The surface covered by the binder ran across exposed strands of the target and onto neighbouring loops and a short helix, mixing hydrophobic side chains with charged and polar ones. The target was the thiamine biosynthesis protein ThiS from a Gammaproteobacteria bacterium, and the binder was a helical protein of 82 residues.

Target sequence: MNFILNQKNYCINDGASITDLIDKLDIGEQKIALEKNLQIITRSLWQSTKIKENDKIEIVRAIGGG

Starting binder: EEELEELLEEFRRSRRGRGFRERLRRLLERYRRMARTLFRQLREATRNAENGDEEAEREFEELMEVYEIIEEVYAALMRLAR

The binder's second helix lay against target Glu35, Ile40, Glu58 and Val60, while its third reached from target Thr42 and Ser44 to target Ile63. All structures and binding effects described here were computed, not measured. Each round edited the best design so far, called the reference.

Round 1 introduced Glu1Leu and Val73Asn, and the binder was expected to bind more tightly. Position 1, in the binder's terminal loop, traded a salt bridge with target Arg61 for packing against target Ile59. On the third helix, Asn73 stayed against target Ile63 and added hydrogen bonds to the target backbone at Arg61 and Ile63. Either edit could have supplied the gain, and both entered the reference.

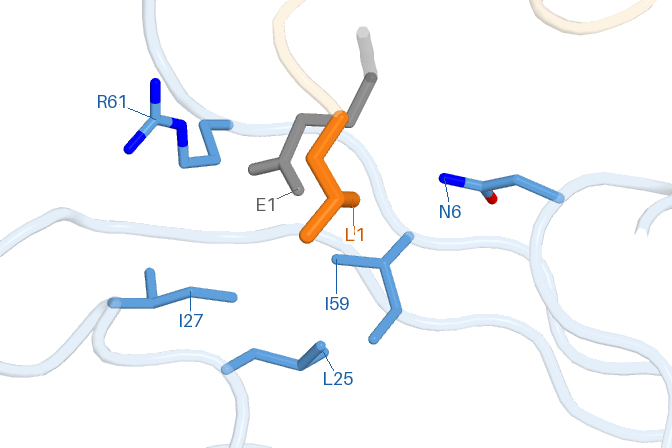
Glu1Leu is shown with the old side chain in gray, the new one in orange and target residues, including Leu25, Ile59 and Arg61, in blue. Throughout, dashed lines are the polar contacts of just the one model drawn; the description keeps to bonds found in a majority of the models.

In round 2, the Leu1Trp and Asn73Gln variant was predicted to bind worse and was dropped. Binder Trp1 still touched target Ile59 and also reached target Arg61, but binder Gln73 made no backbone hydrogen bonds. Its extra methylene may have misplaced the amide, although the bulky tryptophan could share the blame.

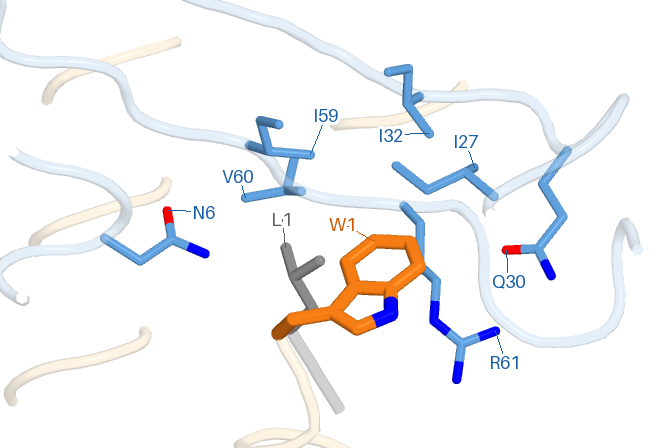
Leu1Trp is shown near target Ile59, Val60 and Arg61.

For the round 3 binder, carrying Leu4Ser and Thr37Ile, the modelled association was on par with the reference, which stood. Ser4, on the binder's first helix, kept the contact with target Ile63, now also touched by binder Leu8. On the second helix, Ile37 lost threonine's hydrogen bond to target Glu35 but extended its packing to target Leu38, perhaps an even exchange.

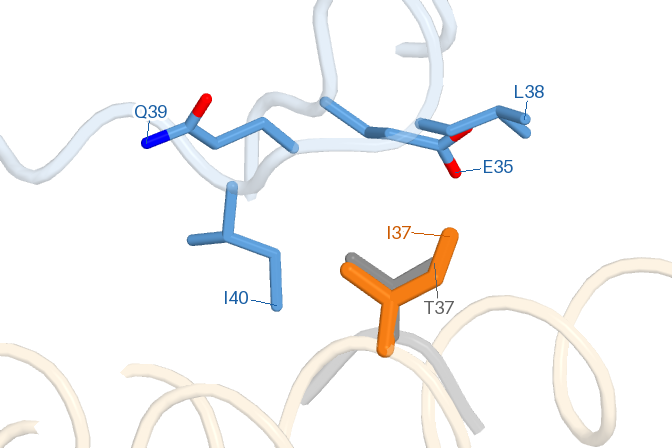
Thr37Ile is shown with target Glu35, Leu38, Gln39 and Ile40.

Round 4 paired Tyr31His with Asn73Gln: a probable impairment, and not retained. On the binder's second helix, the smaller His31 lost tyrosine's contact with target Val60. Binder Gln73 touched that valine but again lacked the backbone hydrogen bonds. Its presence in both setbacks cast suspicion on glutamine without isolating it.

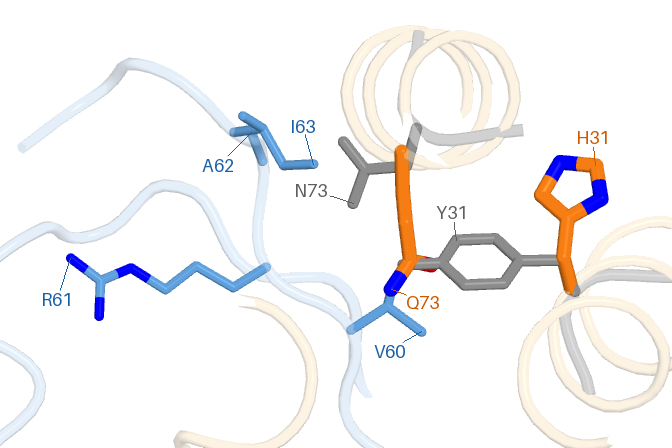
Asn73Gln and Tyr31His are shown with target Val60, Arg61, Ala62 and Ile63.

With Thr37Glu in round 5, the binder was expected to bind far less tightly, and the edit was rejected. The threonine had hydrogen-bonded to target Glu35 and nestled against target Gln39 and Ile40. The glutamate found no lasting partner, and the binder docked differently. A longer, negative side chain was probably repelled by target Glu35.

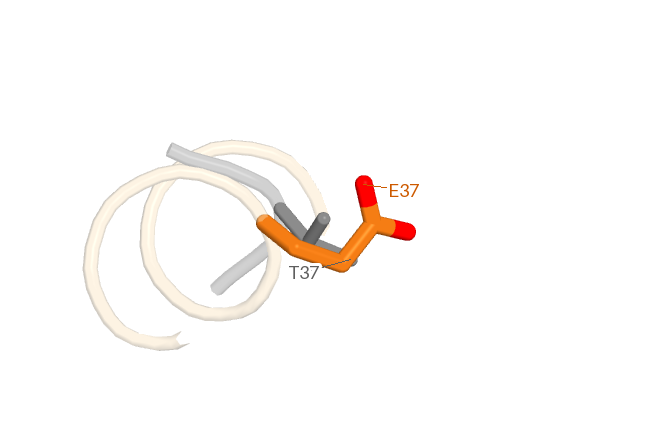
Thr37Glu is shown with the reference binder superimposed on the variant's pose.

The Glu2Lys and Glu62Asn variant of round 6 brought no predicted gain or loss and was set aside. Binder position 2 had no stable contact before or after. On the third helix, Asn62 lost glutamate's hydrogen bonds to target Thr42 and the nearby backbone, but still touched that threonine and bonded to target Ser44. A new hydrogen bond from binder Arg40 to target Gln39 may have compensated.

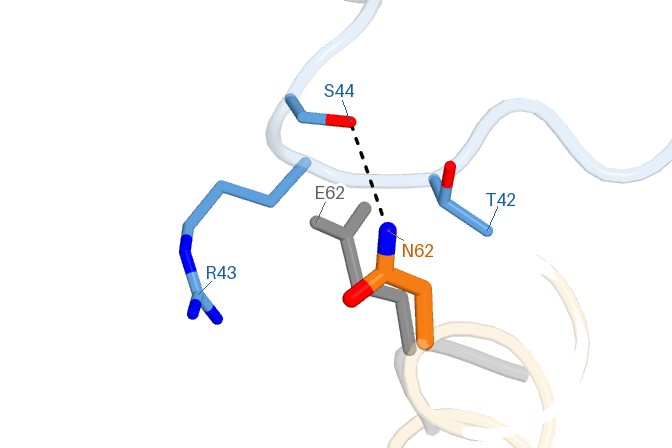
Glu62Asn is shown beside target Thr42, Arg43 and Ser44.

For the binder carrying Leu4Ile in round 7, the computed association roughly matched the reference, so leucine stayed. Both isomers rested against target Ile63, consistent with their similar size and hydrophobicity. An added contact between binder Arg33 and target Leu38 brought no evident benefit.

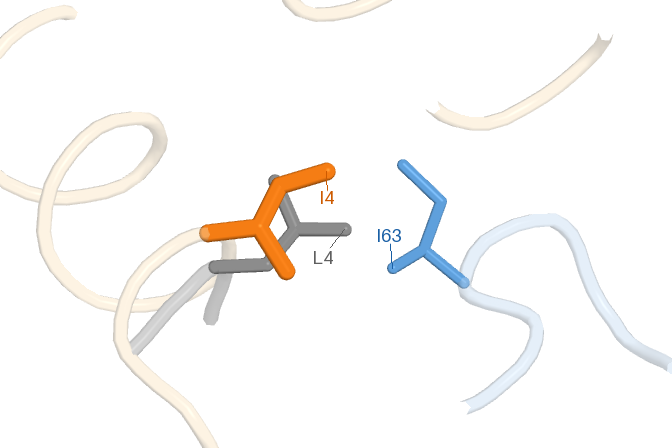
Leu4Ile is shown beside target Ile63.

Round 8 tested Arg30Val: probably a wash, and not adopted. On the binder's second helix, the arginine had engaged target Asn6 and Gln7 and formed a salt bridge with target Glu58, whereas valine simply leaned on that glutamate. Polar contacts often barely repay the cost of shedding water, which might explain the tolerance.

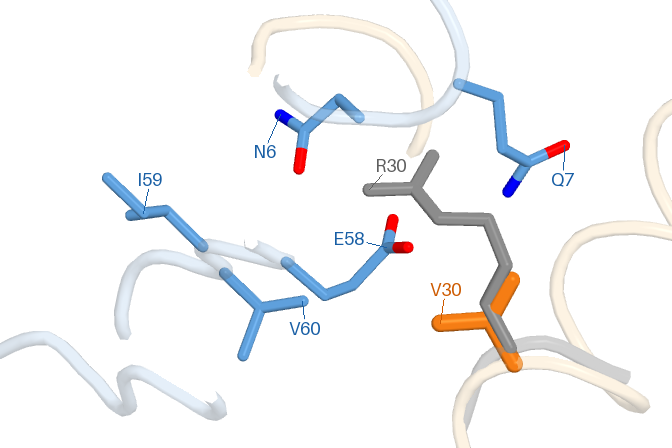
Arg30Val is shown near target Asn6, Gln7 and Glu58.

With Tyr31Arg in round 9, the binder was expected to bind more tightly, and it became the reference. Arginine preserved tyrosine's packing against target Val60 and added a salt bridge to target Glu58. Its hydrocarbon stem and positive tip apparently suited a hydrophobic spot beside an acid. Binder Arg33 also gained a salt bridge to target Glu35 and contact with target Leu38, and binder Met34 reached target Leu34, while binder Asn73 lost its backbone hydrogen bond to target Ile63.

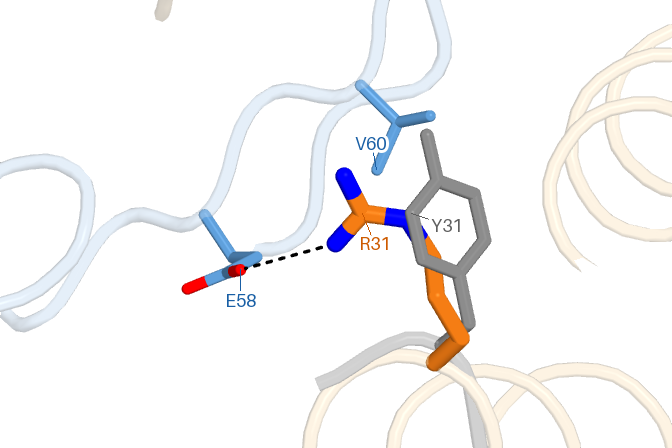
Tyr31Arg is shown with target Glu58 and Val60.

The Glu59Gln variant of round 10 was predicted to bind neither better nor worse and was not kept. On the binder's third helix, glutamate had only grazed target Thr42, whereas glutamine hydrogen-bonded to it and to target Ser44. The contacts did not explain the lack of gain.

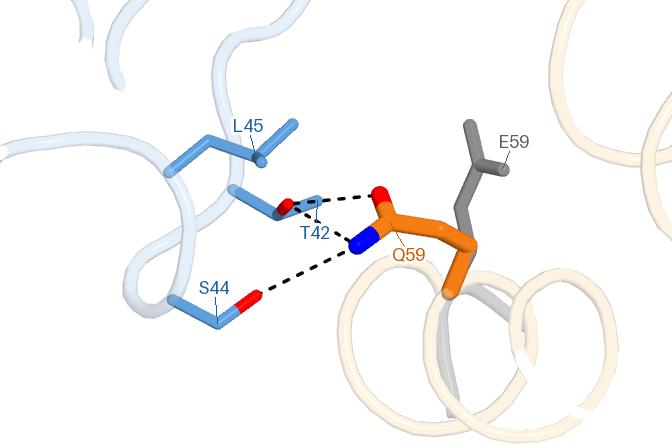
Glu59Gln is shown with target Thr42, Ser44 and Leu45.

For the round 11 binder, carrying Ala76Arg and Met78Leu on its third helix, the modelled association was level with the reference, which remained in place. Binder Arg76 lay against target Ile63, which alanine had scarcely reached, and position 78 stayed out of contact. The salt bridge from binder Arg33 to target Glu35 disappeared, possibly cancelling any benefit.

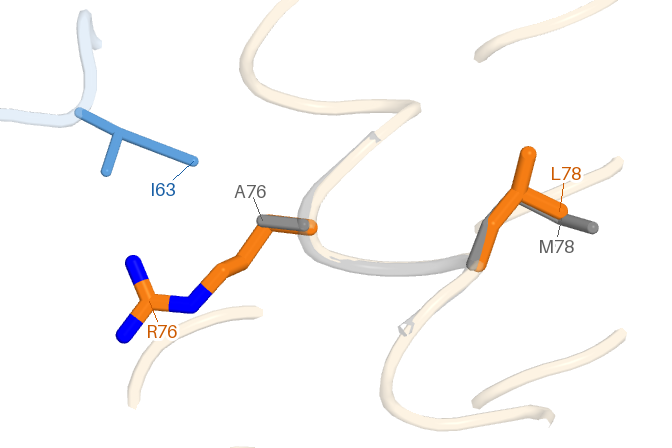
Ala76Arg and Met78Leu are shown with target Ile63.

Round 12 tried Leu38Ile on the second helix: probably neutral, and not carried forward. Isoleucine met target Ile40 more fully than leucine had, and binder Glu59 and Glu62 gained contacts, but binder Met34 and Thr37 lost some. Packing seemed to have been merely redistributed.

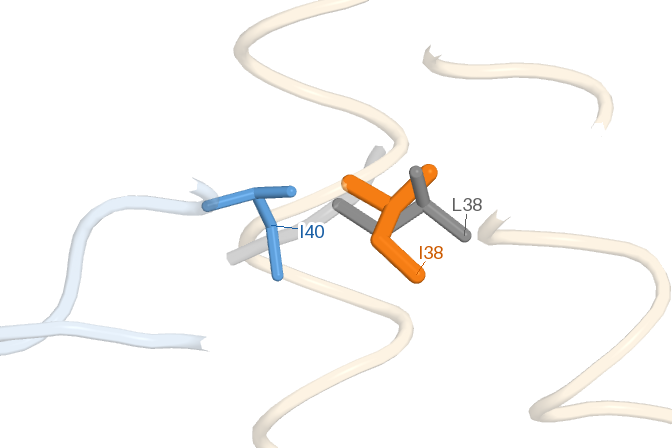
Leu38Ile is shown beside target Ile40.

With Arg30Val and Val66Ser in round 13, the binder was expected to bind far less tightly and was discarded. Its pose changed, with position 30 losing target Gln7 and Glu58, and position 66, on the third helix, losing target Ile40. Arg30Val had been tolerated alone, albeit in an earlier reference, so the likelier cause was a small polar serine facing a hydrophobic partner.

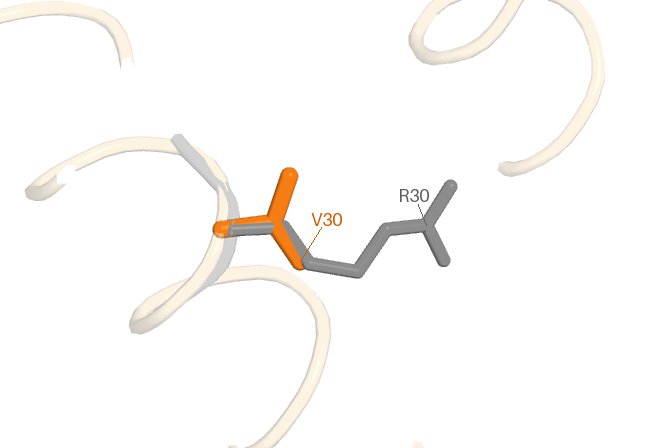
Arg30Val is shown with the reference binder overlaid on the variant's pose.

The Thr46Ile variant of round 14 showed no computed gain or loss, leaving the reference unchanged. Neither side chain at this second-helix position made sustained contact with the target, which presumably explained the indifference.

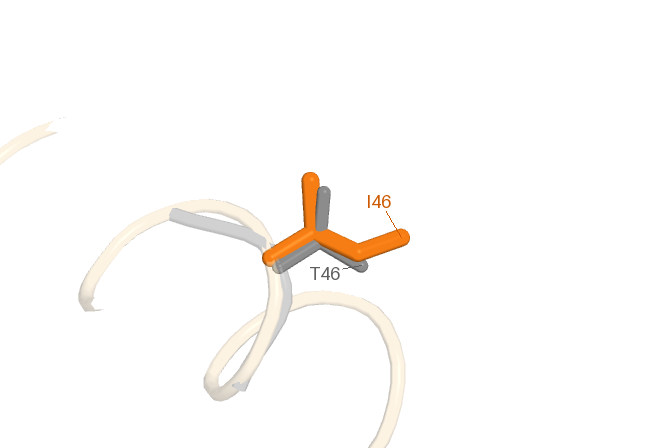
Thr46Ile is shown with no target residue close enough to draw.

For the binder carrying Arg31His and Thr37Glu in round 15, the predicted association was strongly disfavored, and both edits were dropped. The binder shifted, position 31 let go of target Glu58 and Val60, and position 37 lost its contacts around target Glu35. Thr37Glu alone had already been very damaging, so histidine's share could not be judged.

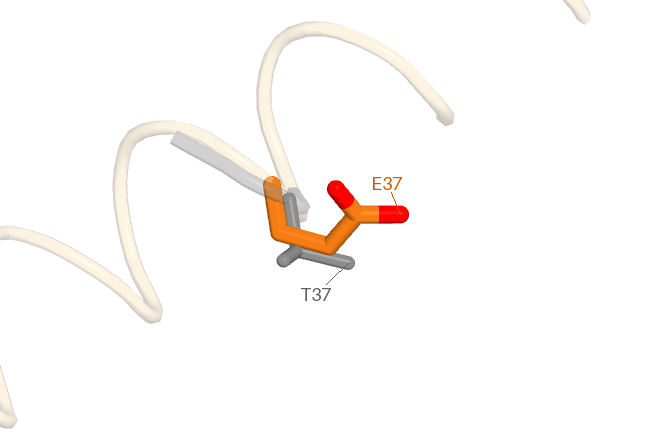
Thr37Glu is shown with the reference binder laid over this variant's pose.

Round 16 combined Glu62Ser and Leu63Thr: a probable severe impairment, so neither was kept. Binder Glu62 had hydrogen-bonded along target Thr42, Arg43 and Ser44, while binder Leu63 had covered target Ile40 and Thr42. Neither replacement held a contact in the altered pose. Since asparagine had been tolerated at position 62, losing the leucine may have mattered more, though serine might also have been too short.

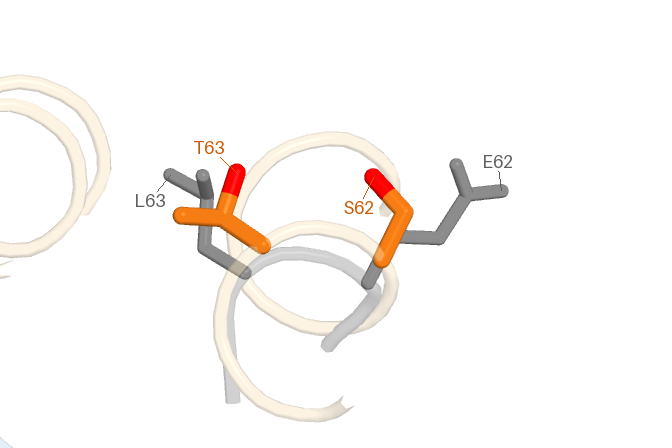
Glu62Ser and Leu63Thr are shown with the reference binder superimposed on the variant's pose.

With Val66Ser and Glu72Ala in round 17, the binder was expected to bind much more weakly and was rejected. It settled in a different pose, without the contacts from binder position 66 to target Ile40 and from position 72, further along the helix, to target Ile63. Val66Ser had again accompanied a large loss, suggesting a need for hydrophobic packing there, although it was never tested alone.

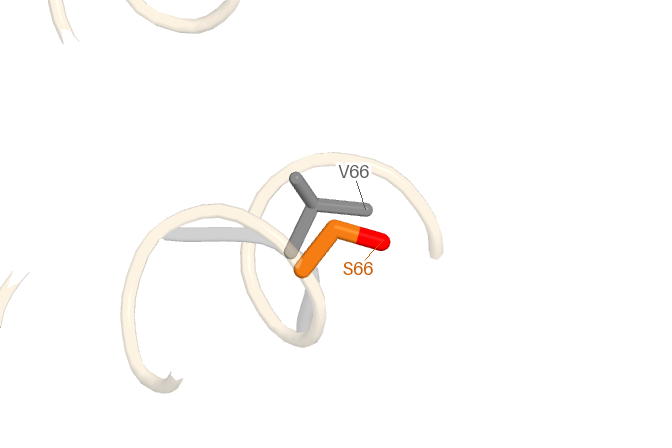
Val66Ser is shown with the reference binder overlaid on the variant's pose.

In round 18, the Leu38Val and Asn73Trp variant was predicted to bind far worse and was dropped. Binder Val38 touched target Ile40, and binder Trp73 kept target Val60 but lost target Ile63 and the backbone hydrogen bond to target Arg61. Despite new contacts elsewhere, binder Arg31 also parted from target Glu58 and Val60. The large indole may have crowded this region, though its effect was not separated from the valine's.

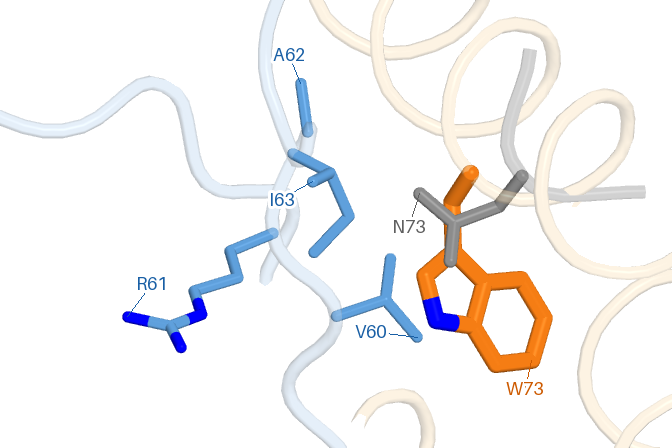
Asn73Trp is shown with target Val60, Arg61, Ala62 and Ile63.

The best design overall was the reference from round 9. It carried Glu1Leu, Tyr31Arg and Val73Asn and was predicted to bind far better than the starting binder, with a confidently modelled interface.

Final binder: LEELEELLEEFRRSRRGRGFRERLRRLLERRRRMARTLFRQLREATRNAENGDEEAEREFEELMEVYEIIEENYAALMRLAR

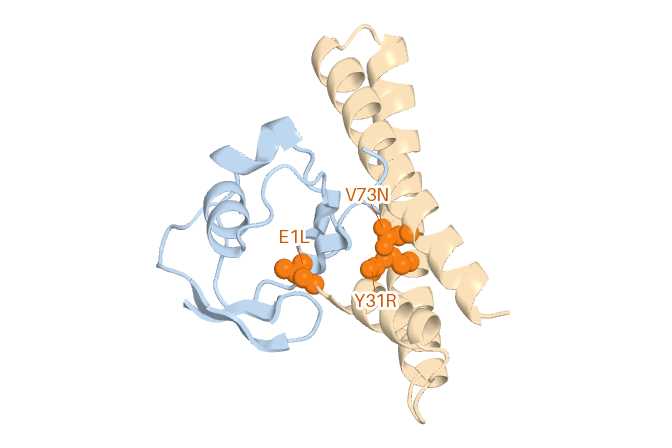
The whole final complex is shown with the target in pale blue, the binder in pale orange and the side chains that differ from the start as orange spheres.

Taken together, the predictions favored a hydrophobic centre with well-matched polar groups around it. Binder Leu63 and Val66 covered target Ile40, while binder Met34 and Ile69, which were never edited, covered target Ala33 and Val60. The clearest single preference was for arginine at binder position 31, spanning target Val60 and Glu58. Leucine at binder position 1 and asparagine at 73 were favored as a pair, the former against target Ile59 and the latter offering a short amide to the target backbone. Binder position 37 accepted uncharged threonine or isoleucine, and position 62 accepted glutamate or asparagine, both able to hydrogen-bond to target Ser44.

The substitutions tried at binder positions 2, 4, 46, 59, 76 and 78 made little predicted difference. The models argued most directly against glutamate at binder position 37, beside target Glu35. On the evidence of paired edits, they also disfavored small polar residues at binder positions 62 and 63 together, serine at 66, histidine at 31, and glutamine or tryptophan at 73.